The surface this nanobody covers on superoxide reductase from Eubacteriales spans several strands, their neighbouring loops and a bit of helix, and is rich in acidic side chains.

Target sequence: MTNGNMKKMRFYRCPACGNLLFSTDDADVTCCGAKLTNLVMHKPDEENALQIEHSDGEWYITAPHEMHREHYISFVAFLAGDTMIVKKQYPEWGLDVRLPYIRHGMLLWYCTRDGLFYQNI

Starting nanobody: QVQLQESGGGLVQPGGSLRLSCAASGDISSIRGMGWYRQSPGKQRELVATINSKGFTFHVYSVKGRFTISRENAKNAWYLQMNSLKPEDTGVYYCHAWLRGGLNSWGQGTQVTVSS

Computed backbone of the complex, before any changes:
Amino acid sequence: MTNGNMKKMRFYRCPACGNLLFSTDDADVTCCGAKLTNLVMHKPDEENALQIEHSDGEWYITAPHEMHREHYISFVAFLAGDTMIVKKQYPEWGLDVRLPYIRHGMLLWYCTRDGLFYQNI
Amino acid sequence: QVQLQESGGGLVQPGGSLRLSCAASGDISSIRGMGWYRQSPGKQRELVATINSKGFTFHVYSVKGRFTISRENAKNAWYLQMNSLKPEDTGVYYCHAWLRGGLNSWGQGTQVTVSS
């Protein structure tokens, strides 16, 4: 997409502590004493799909997805041009995310049960 | 298609209570979840509470402990019980359905006014 190599972004999640980690290219990543592997991105199914709308100059992102301790979306990320925005999410929060209205970006989100999803927007 | 109709709004004094209702008709089986949103004067519409088809609920921090979303399956109806109302709760409240296939439906809104 861009010359900022956003296509080369790699994402990792530590299963021990839950940290979200990323690198701008291939890397050896370790957290909590363990080597992490690059997360595979998937297209969402119905259960993991987000509602994405343009509202008042923003992308407004909501969903009826579960948001409890054992099963929630832990982050939403937006890759657009040379910029990445990460919105950390927490159990017991609703998914209610606002992002700048930049067209032709990639939305990513991580479900603690089902893994990393993406959607171009 | 799903049609949503809200009721139960009105004028109330601070500290008072209201119960909003949302009746759904049409393709009920397509509903993945329901939410209440509100829009206060001069502000963007914002999520207030949700309930999904498995019965999991969420309430935003500003209303947690005061508002309760619920569902009555026999009537295809959803409710928002609003207690300890404050002037900042004033706004138009909308019922919203997330539907299969990335579709959604909105009610027309019901006015809630909290003033002394």

Numbering runs sequentially along each chain, not by an antibody scheme, and every swap is in the binder. Computation, not measurement, supplies the structures and decides whether a mutant gains, loses or keeps binding. The running best begins as the starting nanobody.

Q: Does F56->T/L103->Y hurt binding?

A: No, it is predicted to help greatly. In CDR2, F56 lies against the target's E66 and H68. The smaller, polar threonine hydrogen-bonds to E66, plausibly a better match for a carboxylate. The binder's T57 and L47 gain backbone hydrogen bonds to target H68 and D96, though its N52 loses one to P64. CDR3 position 103 only grazes target Q51 either way. Neither swap can be credited alone, and both carry forward.

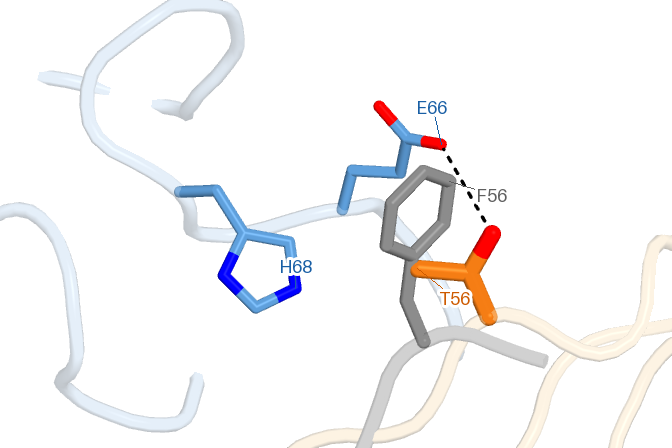
F56->T beside target E66 and H68, with the old side chain gray, the new one orange and target residues blue. Throughout, dashed lines are the polar contacts of just the one model drawn; the text follows the consensus of the predictions, so the two can differ.

Q: Which binds more tightly, G33->A/F58->W or the running best?

A: The running best, by a wide predicted margin. The mutant cannot be placed reliably. In CDR2, F58 rests on the target's E92, W93 and G94, where tryptophan may be too bulky. Alanine may also crowd CDR1 position 33, near target P64.

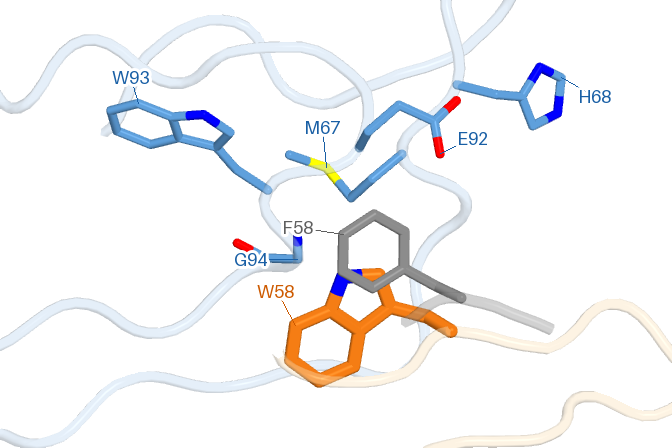
F58->W with target M67, H68 and E92 to G94.

Q: Is T56->P/W98->Y harmful or helpful?

A: Very harmful, the prediction says, with no dependable binding arrangement. Proline lacks the hydroxyl that T56 offers target E66. In CDR3, W98 spreads over the target's Q51, T62, A63 and P64 and hydrogen-bonds to T62, which tyrosine may not reproduce.

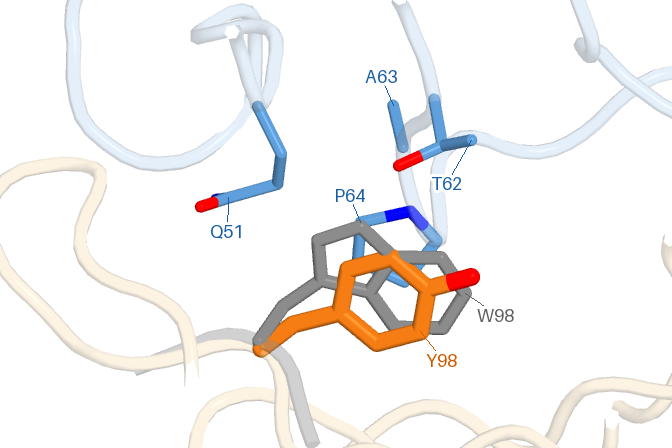
W98->Y with target Q51 and T62 to P64.

Q: Any binding benefit from S53->G/F58->L/N104->S?

A: Yes, a predicted benefit. Leucine keeps the target's E92 and G94, gives up W93 and reaches M67 and H68, suggesting that a flexible hydrophobic side chain fits between these loops. In CDR3, S104 touches target Q51 and hydrogen-bonds to E53, as asparagine does. CDR2 position 53 makes no steady contact either way. Although the binder's T56 loses its hydrogen bond to target E66, all three swaps join the running best.

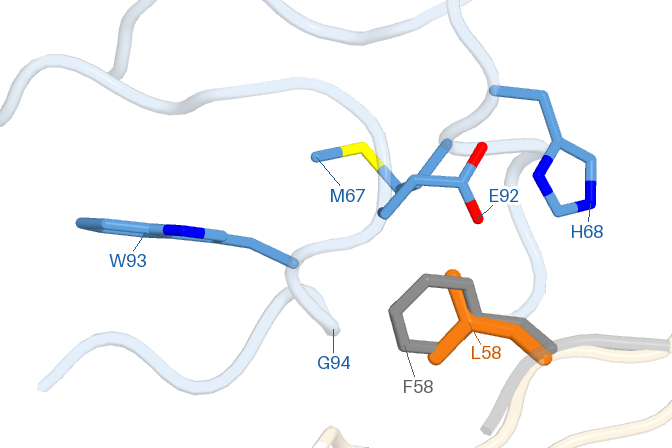
F58->L with target M67, H68 and E92 to G94.

Q: Does R32->G/L58->P/S104->P weaken binding?

A: Yes, severely in the model, which finds no credible complex. Glycine removes the CDR1 arginine that hydrogen-bonds to the backbone of target E46. The prolines replace the leucine bridging two target loops and the serine bonded to target E53, and may distort the binder's backbone too.

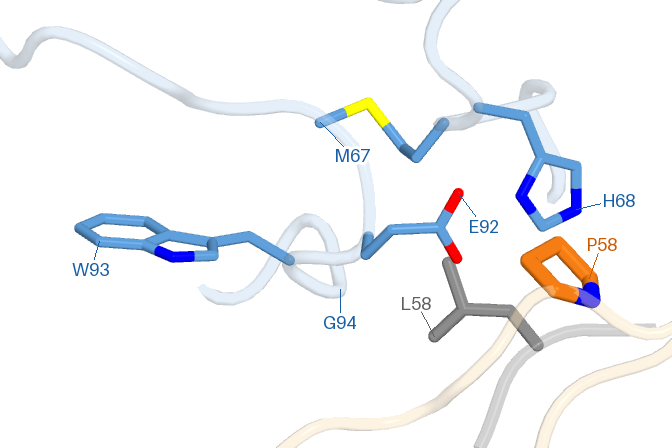
L58->P laid onto the earlier design's pose, with target M67, H68 and E92 to G94.

Q: Compare G33->K/L58->Y with the running best: which holds the target more tightly?

A: The running best is expected to, by far, and the mutant's placement is uncertain. Lysine adds a long, charged chain near target P64, while tyrosine brings a rigid ring and a hydroxyl to leucine's site. Either could fit badly.

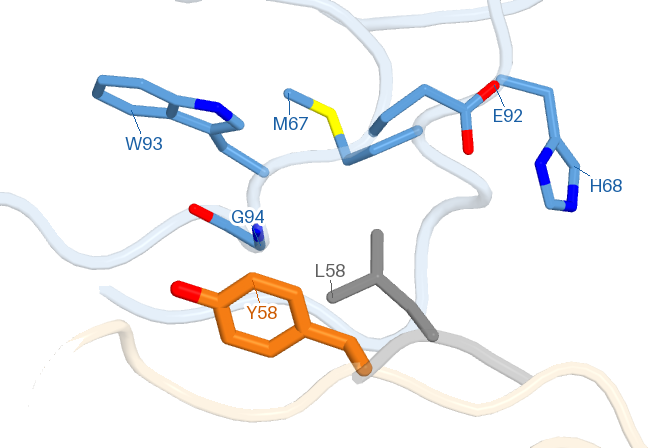
L58->Y with target M67, H68 and E92 to G94.

Q: Would L58->I/S104->R harm or help?

A: It is predicted to do great harm, leaving no trustworthy pose. Isoleucine matches leucine's size but branches nearer the backbone, so it may miss target M67 and H68. Arginine could in principle pair with target E53, but may be too long for serine's place.

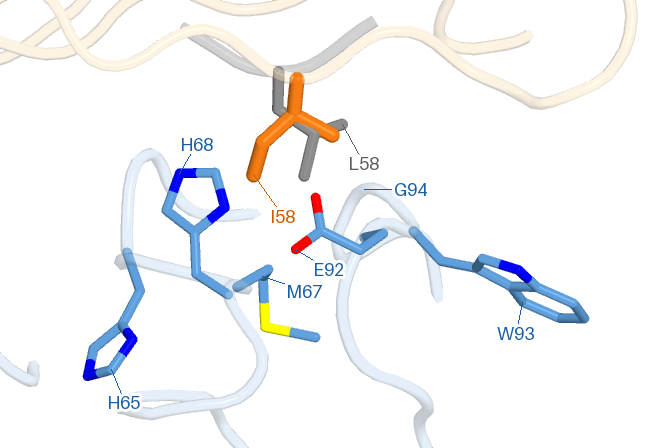
L58->I with target H65, M67, H68 and E92 to G94.

Q: Does binding gain anything from L58->A/S104->N?

A: No, it is a large predicted liability. Alanine only brushes the target's M67, W93 and G94, and the binder's L47 and T57 lose their backbone hydrogen bonds to target D96 and H68. N104 hydrogen-bonds to target Q51 instead of E53. Since asparagine serves here in earlier designs, the shortened side chain at 58 is the likelier cause.

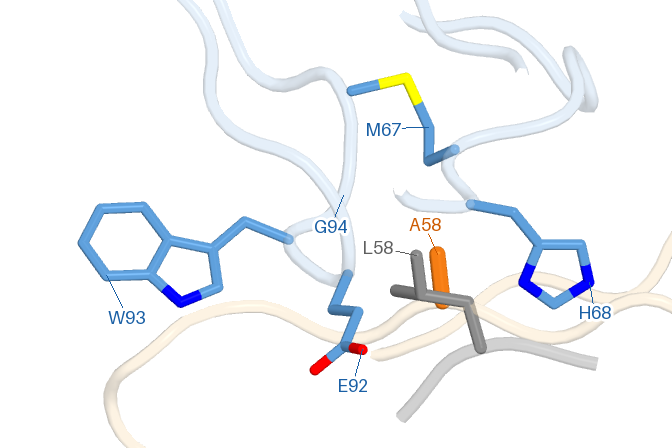
L58->A with target M67, H68 and E92 to G94.

Q: Does W98->R/Y103->F/S104->P hurt binding?

A: Yes, heavily by prediction, and no convincing pose emerges. Arginine replaces the broad ring covering target Q51 and T62 to P64, and proline cannot donate serine's hydrogen bond to target E53. Position 103 has little contact to lose, so the other swaps look more responsible.

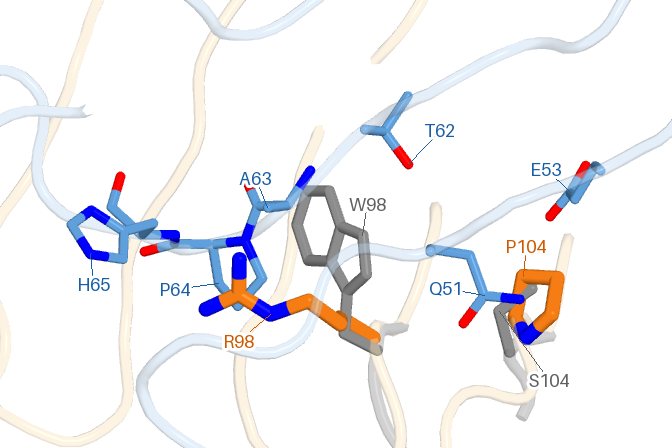
W98->R/S104->P laid onto the earlier design's pose, with target Q51, E53 and T62 to H65.

Q: Between L58->A/S104->T and the running best, which binds better?

A: The running best, with a large computed lead. Alanine just skims target W93 and G94, and the binder's framework L47 loses its hold on target G94 and D96. Threonine retains a hydroxyl but loses the bond to target E53, perhaps because its extra methyl changes the fit.

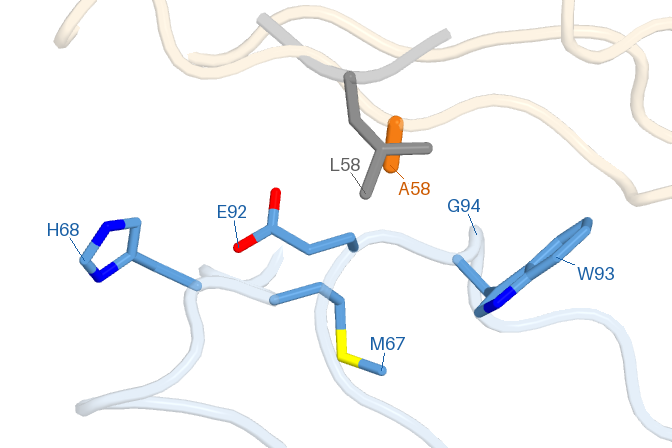
L58->A with target M67, H68 and E92 to G94.

Q: Is L58->I/H96->P/G102->W harmful or helpful?

A: Strongly harmful, according to a model that cannot settle on a pose. Besides changing leucine's shape, the mutant puts proline at the base of CDR3, near target E53 and T62, and a large ring on the residue whose backbone hydrogen-bonds to target Q51. The effects cannot be separated.

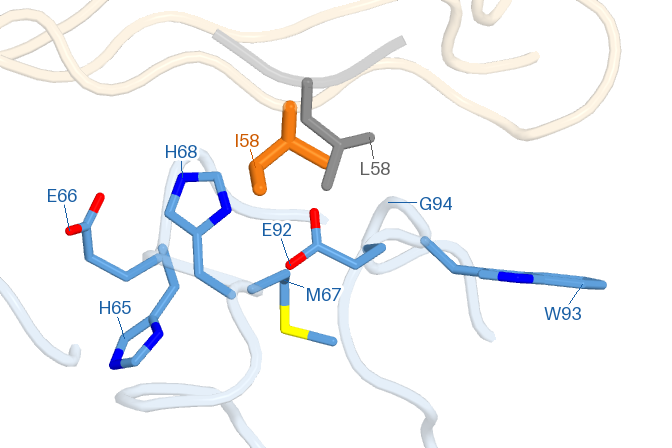
L58->I with target H65 to H68 and E92 to G94.

Q: Any benefit from N52->E/T56->R/W98->Y?

A: None; a large loss is predicted. R56 forms salt bridges with the target's E66 and E70 and a hydrogen bond to H68. However, E52 in CDR2 brings negative charge close to target E66, and Y98 covers the same residues as tryptophan without the hydrogen bond to target T62. These costs may outweigh whatever arginine adds.

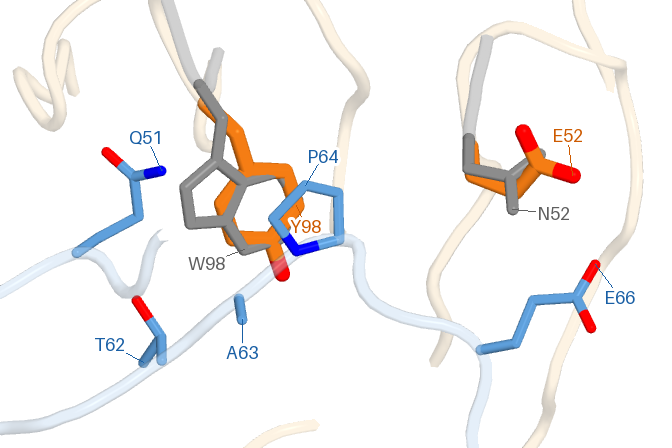
W98->Y/N52->E with target Q51, T62 to P64 and E66.

Q: Does T56->F/L58->D impair binding?

A: Yes, the predicted damage is large, with no reliable placement. Phenylalanine at 56 is compatible with a pose in the starting design, so suspicion falls more on aspartate, which replaces a hydrophobic contact with negative charge beside target E92.

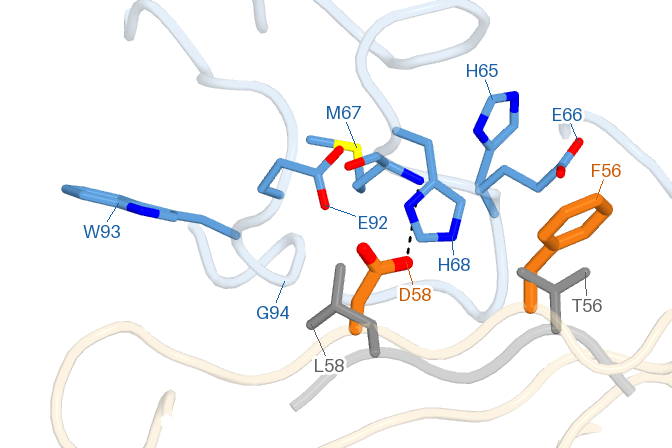
L58->D/T56->F with target H65 to H68 and E92 to G94.

Q: Compare G101->R/G102->L with the running best: which binds more tightly?

A: The mutant is predicted to. The contacts do not explain why: position 101 still grazes target E46, and 102 keeps its backbone hydrogen bond to target Q51. Replacing two glycines might stiffen CDR3, and arginine might suit the acidic surroundings. Both swaps carry forward.

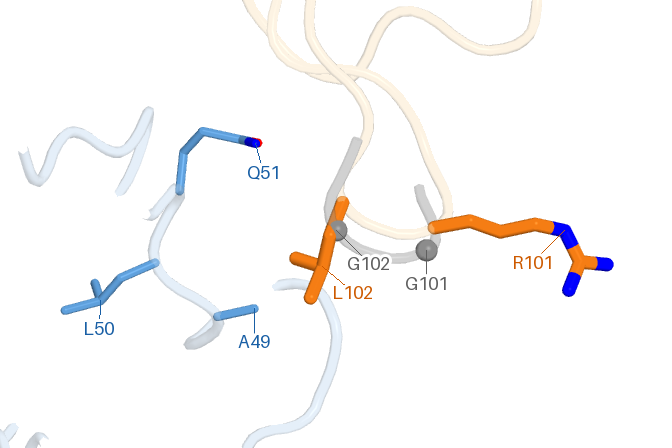
G102->L/G101->R with target A49, L50 and Q51.

Q: Does R32->H/L58->F/Y103->E harm or help?

A: It harms the predicted binding greatly. The shorter histidine still touches target E46 but loses the hydrogen bond to its backbone. E103 hardly meets target Q51 and adds negative charge near an acidic surface. F58 keeps leucine's partners and adds target W93, so lost contact at 58 does not explain the drop.

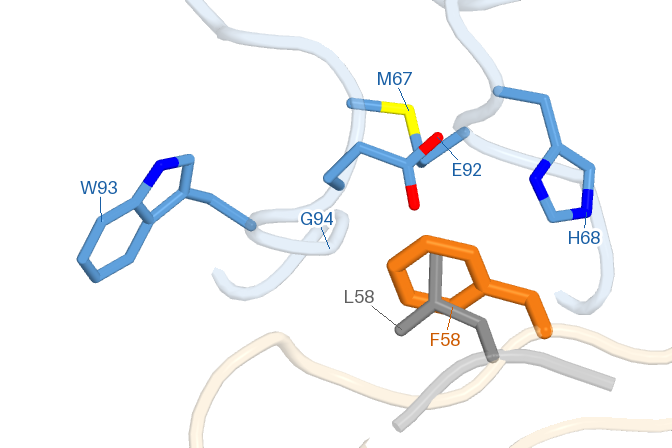
L58->F with target M67, H68 and E92 to G94.

Q: Any binding benefit from L58->S/S104->E?

A: None. The predicted penalty is large and the pose unresolved. Serine is probably too small and polar to span the target's M67, H68, E92 and G94, while glutamate would face a like charge on target E53.

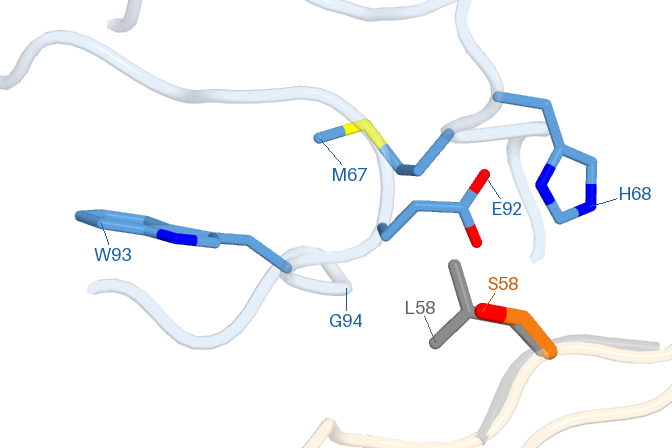
L58->S laid onto the earlier design's pose, with target M67, H68 and E92 to G94.

Q: Does T56->S/H59->N/R100->L hurt binding?

A: Yes, it is predicted to hurt, though less drastically. In the running best, T56 again hydrogen-bonds to target E66; serine keeps that bond and adds one to H68, but lies less snugly against E66. CDR2 position 59 stays marginal to target E92. In CDR3, leucine still touches target E46 but forfeits R100's salt bridge with it, plausibly the main cost.

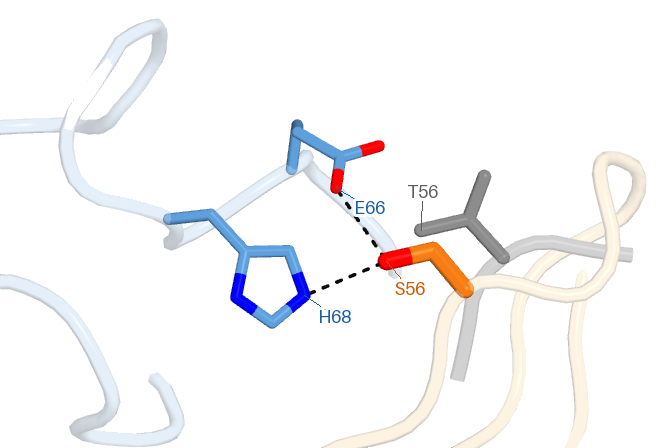
T56->S with target E66 and H68.

The best design overall carries S53->G/F56->T/F58->L/G101->R/G102->L/L103->Y/N104->S. It is predicted to bind far better than the start, with a confidently modelled interface.

Final nanobody: QVQLQESGGGLVQPGGSLRLSCAASGDISSIRGMGWYRQSPGKQRELVATINGKGTTLHVYSVKGRFTISRENAKNAWYLQMNSLKPEDTGVYYCHAWLRRLYSSWGQGTQVTVSS

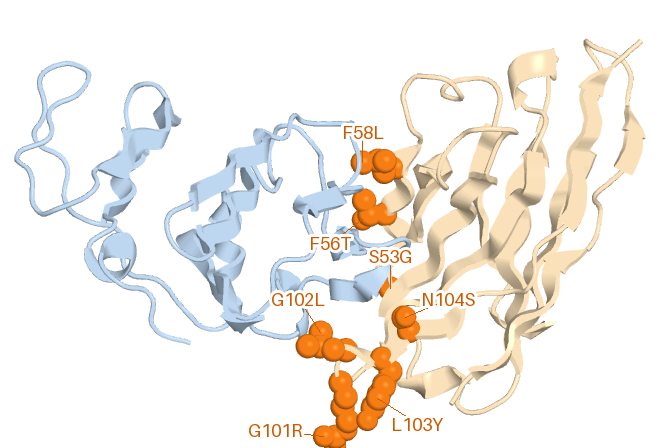
The final complex, with the target pale blue, the binder pale orange and side chains that differ from the start as orange spheres.

Since every mutant combines swaps, what this target wants from a binder is inferred. In CDR2, the predictions favor leucine at 58, between the target's M67/H68 and E92/G94, and a small hydrogen-bonding residue such as threonine at 56, facing E66. In CDR3, they favor tryptophan at 98 over target Q51 and T62 to P64, and a small polar side chain such as serine at 104 for E53. Arginine and leucine at 101 and 102 are favored as a pair.

The favored design meets the target's acids with basic side chains: R32 and R100 at E46, K54 at E47 and K64 at E92. Its framework contributes too, with Q44, R45, L47 and W106 hydrogen-bonding to target E58, R98, D96 and E53, respectively.

The predictions argue against adding acidic residues near this surface, introducing prolines at the interface, enlarging binder G33, replacing its R32, W98 or R100, and making position 58 tiny, polar, much bulkier or branched near the backbone.